The binder covers a patch of xanthine-guanine phosphoribosyltransferase from Campylobacterota where helix ends, loops and strands meet. This surface offers exposed backbone, a tryptophan and a proline to pack against, and both acidic and basic side chains. The binder is a 64-residue miniprotein that lays two helices across it. All structures and binding outcomes described here are computed, and none has been measured.

Target sequence: MRHYYDYEEFLQDCHSLTQQIDWEFDTIIGIARGGLTLSHLLGEYYNIREVYAINTIGYNDTKKLDHTEVFNIPDIKSAKNILLVDDIVDSGETLELVLKTLSTRYPHARLKTASLLYKETACIKPDWYVKHADVWIDFFWSDDLKKISSDKPLHSEL

Starting binder: QKLTPEERARYFRLAREVDAAYEEEAEQIEENAAKNGEDPSAELQRIREKLDRQEREKRRALRQ

Structure prediction before any mutation:
Amino acid sequence: MRHYYDYEEFLQDCHSLTQQIDWEFDTIIGIARGGLTLSHLLGEYYNIREVYAINTIGYNDTKKLDHTEVFNIPDIKSAKNILLVDDIVDSGETLELVLKTLSTRYPHARLKTASLLYKETACIKPDWYVKHADVWIDFFWSDDLKKISSDKPLHSEL
Amino acid sequence: QKLTPEERARYFRLAREVDAAYEEEAEQIEENAAKNGEDPSAELQRIREKLDRQEREKRRALRQ
């Protein structure tokens, strides 16, 4: 079963997330790609200009090892309280690796985590999340642009 | 996970106290490391882990 997660649902869930967060932070790091839309909207809401992205890449080499690497880690020495965000925490392996990596890279900063969705079977729980993921989630930002008809663009009807 | 305004205020206050404690301890650790020509990273991580654990314990107690 699949659930289409549209912009209206996203906006309501972001609002819910802001009402749950009980920590002041000065920096937002989004895990690309899925965390970028949330990190941008939170930056606008909190009036935080220090919004960054990091990348992860998983690969198998010839030994069949599953490795995820974190790259594009910004040099942000002034950060004290970093909110790390992603859209969904599914297995939790990516979030766990990114947390460990950033904790070592930013020993002067506190890090806490947020997502929209959380699968309860994940190996790590975000500090804040809005709801559980029980089915596959199709986020609007994944495919909506591909669905635009040349005769009737998405959002052309008010 | 919905919080009352009073619970939220208590958690904000706790988080600010932990933030302040970390900032104070980190400043001292960095000052000492600079005097001794040492890398402060491991001790900074240890203090952060300690304070994060203490915060989690206090948050749990506040919800009871």
């Amino acid at each position: 079963m699949r659930h289409y997660y549209d912009y209206e649902e996203f906006l309501q869930d972001c609002h819910s997330l802001t009402q749950q967060i009980d920590w002041e932070f000065d920096t937002i790091i989004g895990i690309a790609r899925g965390g970028l839309t949330l990190s941008h909207l939170l930056g606008e809401y909190y009036n935080i200009r220090e919004v960054y992205a990091i990348n992860t890449i998983g690969y198998n080499d010839t030994k069949k090892l599953d490795h995820t690497e974190v790259f594009n880690i910004p040099d942000i020495k002034s950060a004290k309280n970093i909110l790390l965000v992603d859209d969904i925490v599914d297995s939790g392996e990516t979030l766990e690796l990114v947390l460990k990596t950033l904790s070592t890279r930013y020993p002067h900063a506190r890090l806490k985590t947020a997502s929209l969705l959380y699968k309860e079977t994940a190996c790590i729980k975000p500090d804040w999340y809005v709801k559980h993921a029980d089915v596959w989630i199709d986020f609007f930002w994944s495919d909506d642009l591909k669905k635009i008809s040349s005769d009737k663009p998405l959002h052309s009807e008010l | 996970q919905k919080l009352t305004p009073e619970e939220r205020a208590r958690y904000f206050r706790l988080a600010r106290e932990v933030d302040a404690a970390y900032e104070e301890e980190a400043e001292q650790i960095e000052e000492n490391a600079a005097k001794n020509g040492e890398d402060p990273s491991a001790e900074l991580q240890r203090i952060r882990e300690k304070l994060d654990r203490q915060e989690r314990e206090k948050r749990r107690a506040l919800r009871q």

In the starting model, the binder's first helix runs along the target's D22, W23 and E24 and on toward K80 and H108. The second helix faces the target segment from S103 to K112. Target R110 lies between the helices, forming salt bridges with binder D19, D52 and E55. Each step mutates the baseline, meaning the best design so far, and is compared with it.

## Step 1: E55->Y

Binder E55, on the second helix, pairs with the target's R110 and K112. With tyrosine in its place, predicted affinity decreases sharply, and the binder cannot be placed with confidence. A bulky, neutral ring is probably a poor substitute for a carboxylate beside these positive charges. E55 stays.

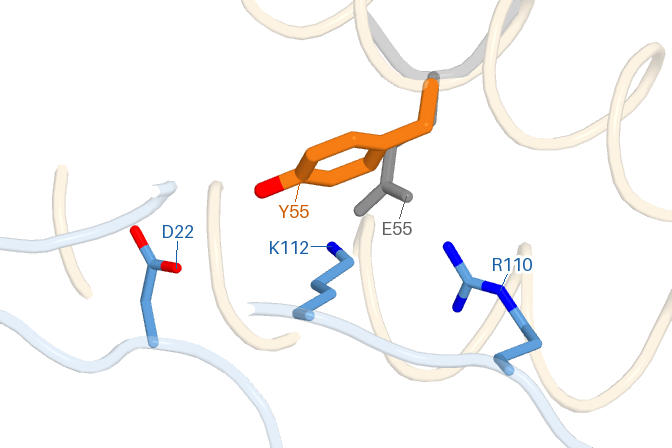
E55->Y is overlaid on the baseline pose, with the old side chain in gray, the new one in orange, and target D22, R110 and K112 in blue. Only one of the repeated predictions is pictured each time, with dashes for its possible hydrogen bonds; the text counts only contacts that most of the models share.

## Step 2: R8->L/Y22->L/E23->R/E55->L

Binder R8 hydrogen-bonds to the backbone of target T18, Q19 and I21, while binder Y22 bonds to the backbone of P107 and rests against H108 and R110. The binder's E23 pairs with target K80, and its E55 with R110 and K112.

The variant scores far below the baseline and is dropped. No reliable pose emerges. Leucines cannot supply the polar contacts, and an arginine at 23 may repel target K80, but these effects cannot be separated.

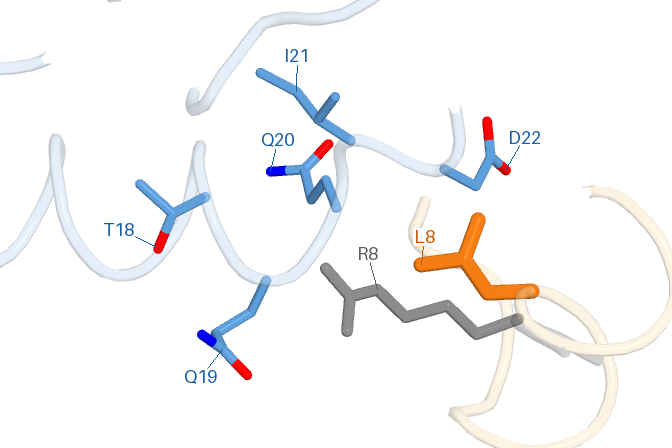
R8->L is overlaid on the baseline pose beside target T18 through D22.

## Step 3: L44->I

Binder L44, on the second helix, lies against target P107. The isoleucine variant is predicted to bind more weakly, so leucine is kept. I44 still meets the proline, but binder S41 no longer does. Branching closer to the backbone may alter how the helix sits on this loop.

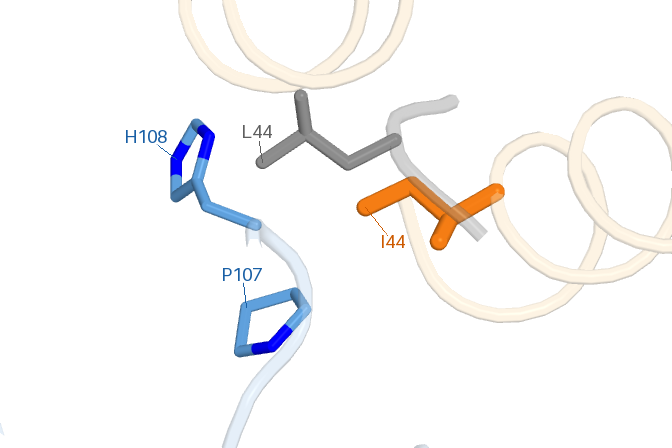
L44->I is shown with target P107 and H108.

## Step 4: F12->M

On the first helix, binder F12 covers target D22, W23 and E24. Methionine leaves predicted affinity essentially unchanged and is not adopted. It covers the same residues, suggesting that a sizeable nonpolar side chain serves here without being aromatic.

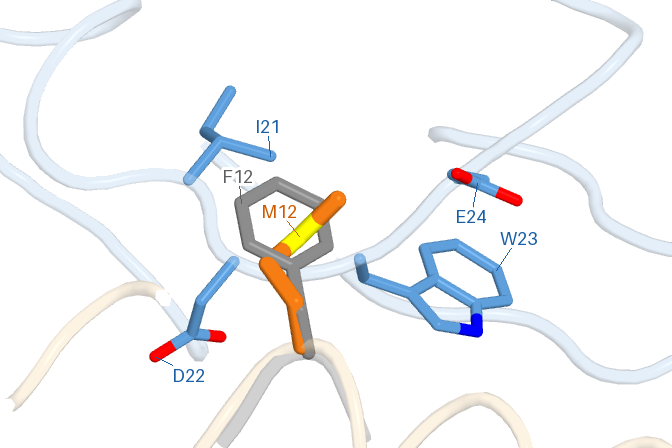
F12->M is shown against target I21 through E24.

## Step 5: Y22->L/E30->L/R48->L/E55->D

Binder R48 reaches from the second helix to hydrogen-bond with the backbone of target S103, Y106 and A109. Of the other binder residues, Y22 engages the same target loop, E30 grazes H108, and E55 pairs with R110 and K112.

Predicted affinity decreases greatly, leaving no dependable pose, and the baseline stands. Loss of the backbone bonds from Y22 and R48 is a plausible cause, although the shorter acid at 55 could contribute.

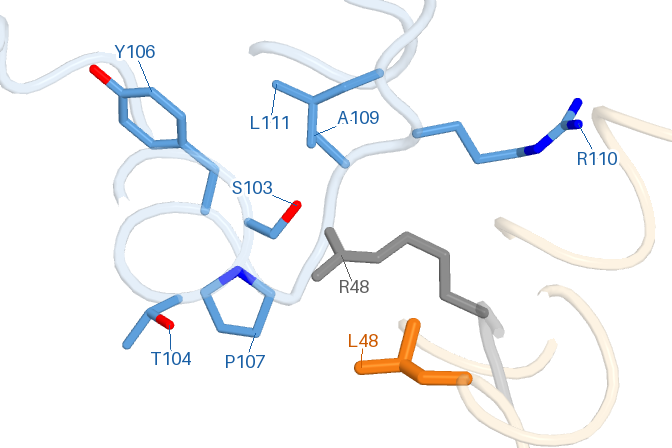
R48->L is overlaid on the baseline pose near target S103, Y106, P107 and A109.

## Step 6: A15->R

The methyl group of binder A15, on the first helix, sits against target W23. The arginine variant is predicted to bind far more weakly and is discarded. Its placement is uncertain, but a long, positive side chain may be hard to accommodate so near target R110 and K112.

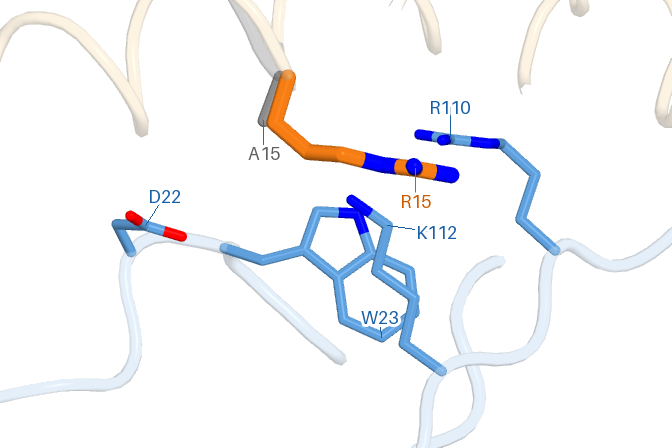
A15->R is overlaid on the baseline pose among target D22, W23, R110 and K112.

## Step 7: E30->G

Binder E30, late in the first helix, makes only glancing contact with target H108. The glycine variant scores about level with the baseline, which is retained. G30 has no persistent partner, so the original contact seems to contribute little.

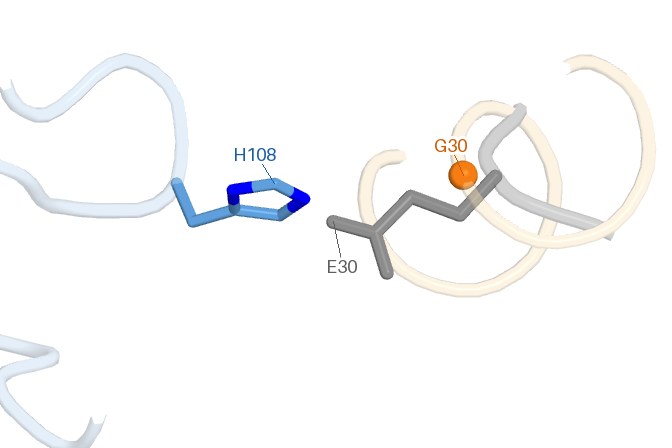
E30->G is shown near target H108.

## Step 8: R48->Y

Only binder R48 changes here, the residue that bonds to the backbone of target S103, Y106 and A109. The variant scores far below the baseline and is set aside.

Tyrosine instead leans on target R110 and bonds to the backbone of L111. Binder E23 loses its packing against target K80, and binder S41 against P107. Arginine's branched head can donate hydrogen bonds in several directions, which likely suits the carbonyls of this loop much better than a hydroxyl on a rigid ring.

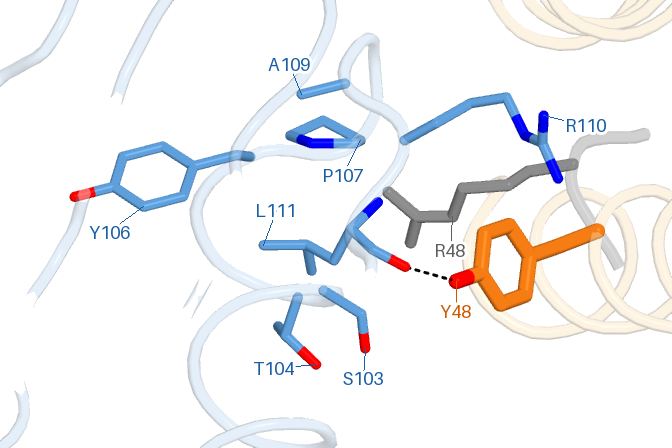
R48->Y is shown with target S103, Y106, A109, R110 and L111.

## Step 9: R16->K/E30->K/R48->W/E55->M

Binder R16 forms a salt bridge with target E24, and binder E30 brushes H108. They change along with the binder's backbone-bonding R48 and its E55, the partner of target R110 and K112.

A large decrease in predicted affinity follows, with no trustworthy pose, and nothing is kept. The result fits the losses seen when positions 48 and 55 change alone, though it isolates neither.

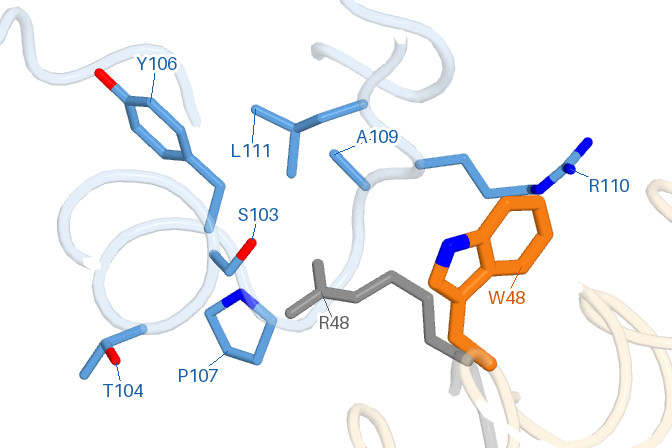
R48->W is overlaid on the baseline pose near target S103, Y106, P107 and A109.

## Step 10: Y22->L/E23->D/Q45->E/R48->K

Binder Y22 and R48 hold the backbone of the target loop around P107, and binder E23 pairs with K80. Q45, on the binder's second helix, lightly touches target S103, T104 and P107.

This combination is predicted to bind much more weakly and is rejected. Its contacts cannot be assigned reliably. Charge is preserved at 23 and 48, so shorter reach or the loss of the tyrosine may be responsible, though the new acid is also a candidate.

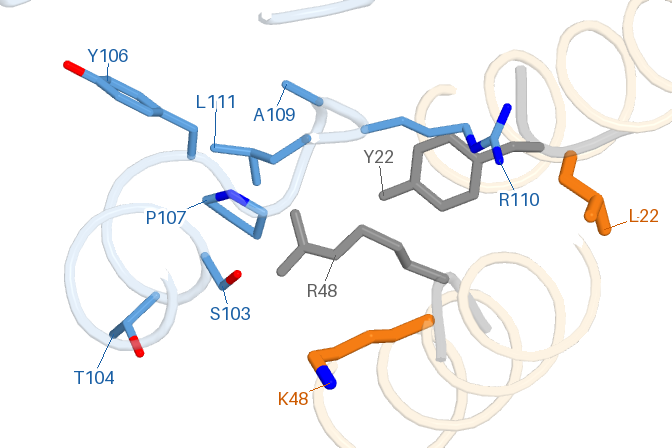
R48->K and Y22->L are overlaid on the baseline pose near target S103, P107, A109 and R110.

## Step 11: Q45->E

Binder Q45, at the fringe of target S103, T104 and P107, now changes alone. Predicted affinity increases, and this variant becomes the baseline.

E45 makes the same marginal contacts, so they do not explain the gain. The step does show that a favorable mutation can be hidden within an unfavorable combination.

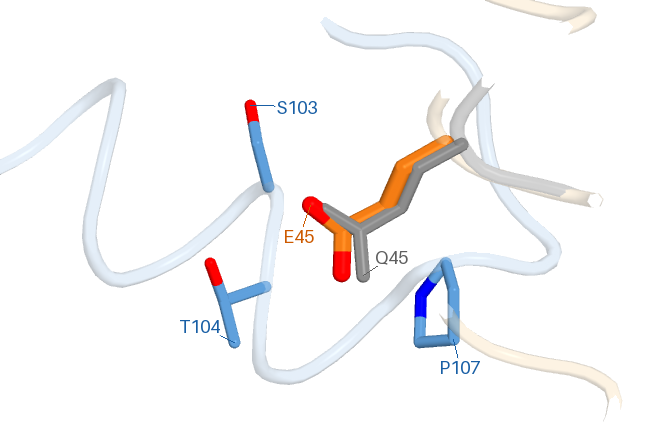
Q45->E is shown beside target S103, T104 and P107.

## Step 12: D19->E/L44->M/R48->K/R59->V

Binder D19, on the first helix, hydrogen-bonds to target W23 and N81 and pairs with R110. On the second helix, L44 meets target P107, R48 bonds to the surrounding backbone, and R59 pairs with target D22.

The variant scores far below the new baseline and is not pursued. It has no well-defined pose. Lengthening the acid at 19 while shortening the base at 48 may disturb closely fitted polar contacts, but no single mutation can be blamed.

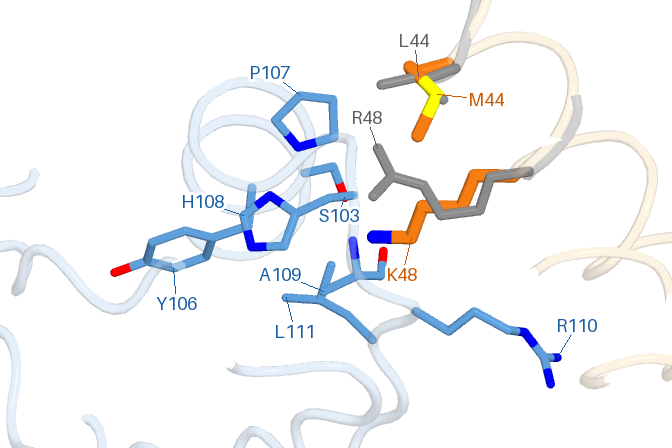
R48->K and L44->M are overlaid on the baseline pose near target S103, Y106, P107 and H108.

## Step 13: K2->R/Y11->M/A15->H/L44->Y

Binder K2 lies in the opening loop without a regular target partner. The binder's Y11 rests on target D22, its A15 on W23, and its L44 on P107. The variant is predicted to bind more tightly, and all four mutations enter the baseline.

H15 keeps the contact with target W23 and adds packing and a hydrogen bond to D22. Y44 stays on target P107 and bonds to H108. M11 still meets D22, while R2 remains free. Elsewhere, binder E30 settles against H108, R48 exchanges packing on P107 for a bond to its backbone, and S41 loses touch with it.

H15 and Y44 are plausible sources of the gain, since each adds a polar bond while preserving packing, but neither is tested alone. Position 15 evidently has room for more than alanine, so arginine's earlier difficulty may lie in its charge or length.

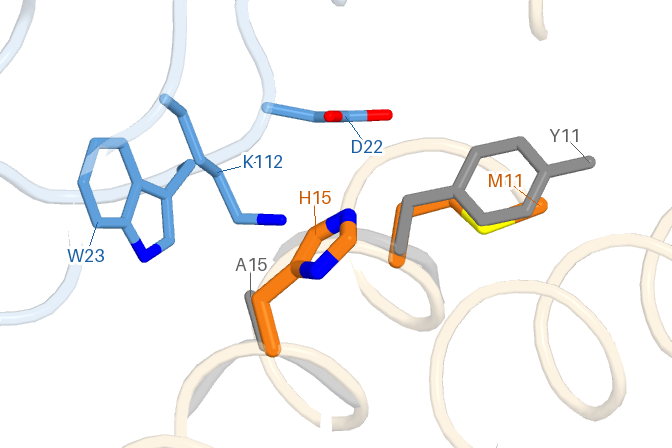
A15->H and Y11->M are shown with target D22, W23 and K112.

## Step 14: F12->M/H15->A/K35->R/R48->K

Binder F12 and H15 both engage target D22 and W23. Binder K35 has no lasting contact, and R48 bonds to the backbone of target S103, Y106, P107 and A109. Predicted affinity decreases steeply, and the baseline is unchanged.

M12 preserves its packing, but A15 gives up target D22. K48 still bonds to the loop. Binder R8, V18 and E30 lose packing contacts, while R16 gains one with target E24. Binder R59 gains a bond to the backbone of D22 but approaches the like charge of target K112. Since F12->M alone was neutral earlier, the mutations at 15 and 48 are the likelier causes.

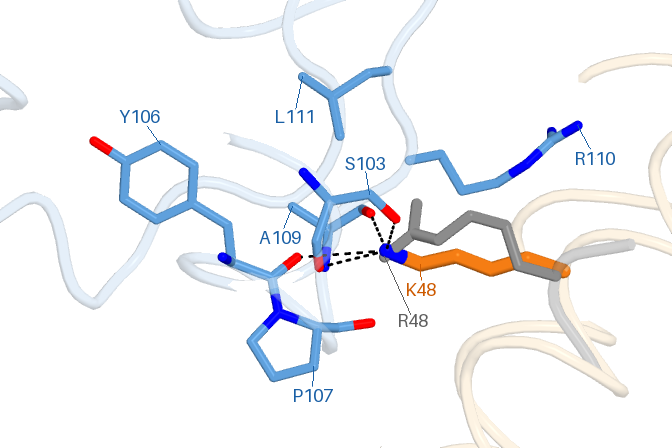
R48->K is shown with target S103, Y106, P107 and A109.

## Step 15: S41->A

Binder S41, on the second helix, no longer has a stable contact with the target. Alanine makes no appreciable difference to predicted affinity, and serine stays. A41 also finds no partner, consistent with a position now outside the interface.

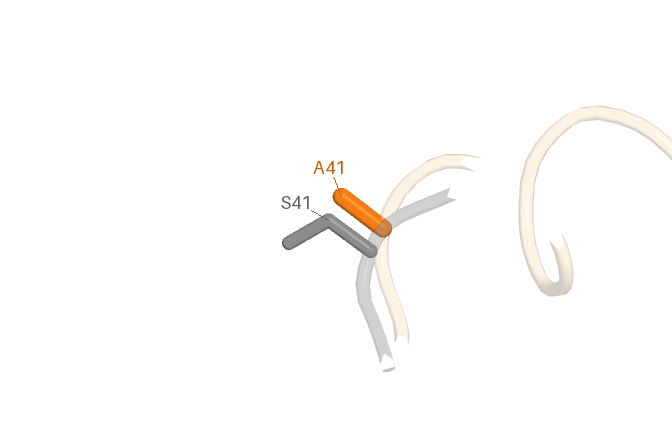
S41->A is shown with no target residue near enough to draw.

## Step 16: R2->Q/L3->I/E30->K/R59->Q

In the binder's opening loop, R2 is free and L3 just reaches target D22. Binder E30 lies against target H108, and binder R59 pairs with D22. The variant scores on a par with the baseline and is not carried forward.

None of the new side chains holds a target contact. Binder R48 loses its bond to P107, while binder E23 regains packing against K80. The lost contacts appear dispensable, perhaps because water competes well at the rim, although offsetting effects are possible.

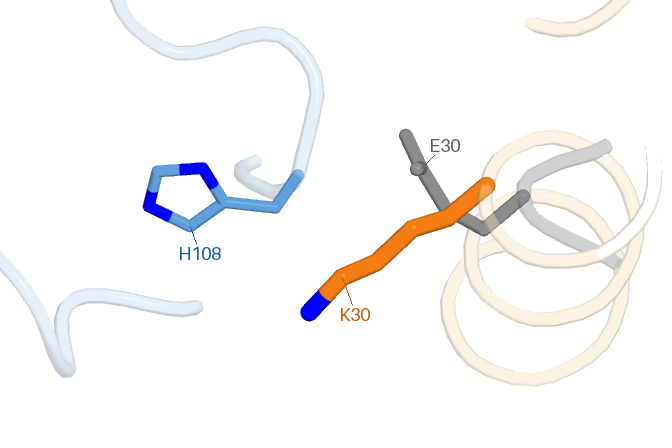
E30->K is shown near target H108.

## Step 17: R48->K

Lysine alone replaces binder R48, which bonds to the backbone of target S103, Y106, P107 and A109. The variant is predicted to bind more weakly, so arginine remains.

K48 retains the backbone bonds except that to P107, against which it now packs, and it also bonds to the S103 side chain. Binder V18 loses its contact with target R110, and binder E30 with H108. Positive charge seems to do only part of the job, and arginine's broader, planar head may seat the binder better. The larger loss in step 14 suggests that the other mutations there added to the cost.

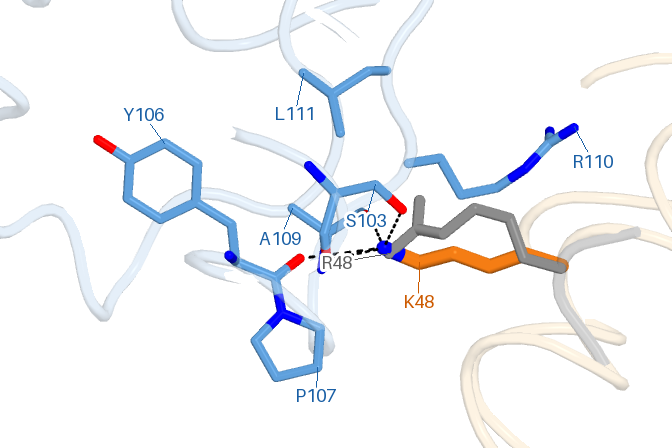
R48->K is shown among target S103, Y106, P107, A109 and R110.

## What the target favors

The best design is the baseline set in step 13. It carries K2->R/Y11->M/A15->H/L44->Y/Q45->E, scores above the starting binder, and has a confidently modelled interface.

Final binder: QRLTPEERARMFRLHREVDAAYEEEAEQIEENAAKNGEDPSAEYERIREKLDRQEREKRRALRQ

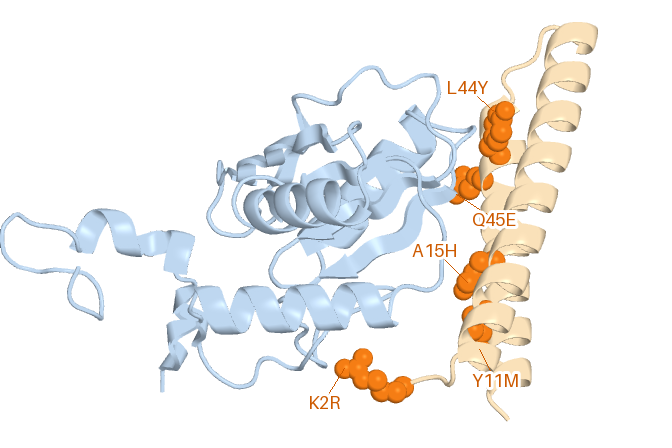
The final complex shows the target in pale blue and the binder in pale orange, with side chains that differ from the start as orange spheres.

The predictions favor arginine at binder position 48, facing the target backbone from S103 to A109, and glutamate at 55, facing R110 and K112. Single mutations support both choices. Glutamate also scores above glutamine at 45, for no evident structural reason.

Against target D22 and W23, the favored binder has nonpolar bulk at 11 and 12 and histidine at 15. Against P107 and H108 it has tyrosine at 44. The choices at 11, 15 and 44 are supported only as a group. Binder R8 and Y22 supply backbone hydrogen bonds, while R16, D19, E23 and D52 complement target charges. These are reasonable to preserve, though none is tested alone.

Binder positions 2, 3, 30, 41 and 59 appear tolerant of the substitutions tried. The predictions argue against arginine at 15, isoleucine at 44, tyrosine at 55, and replacing R48, even with lysine.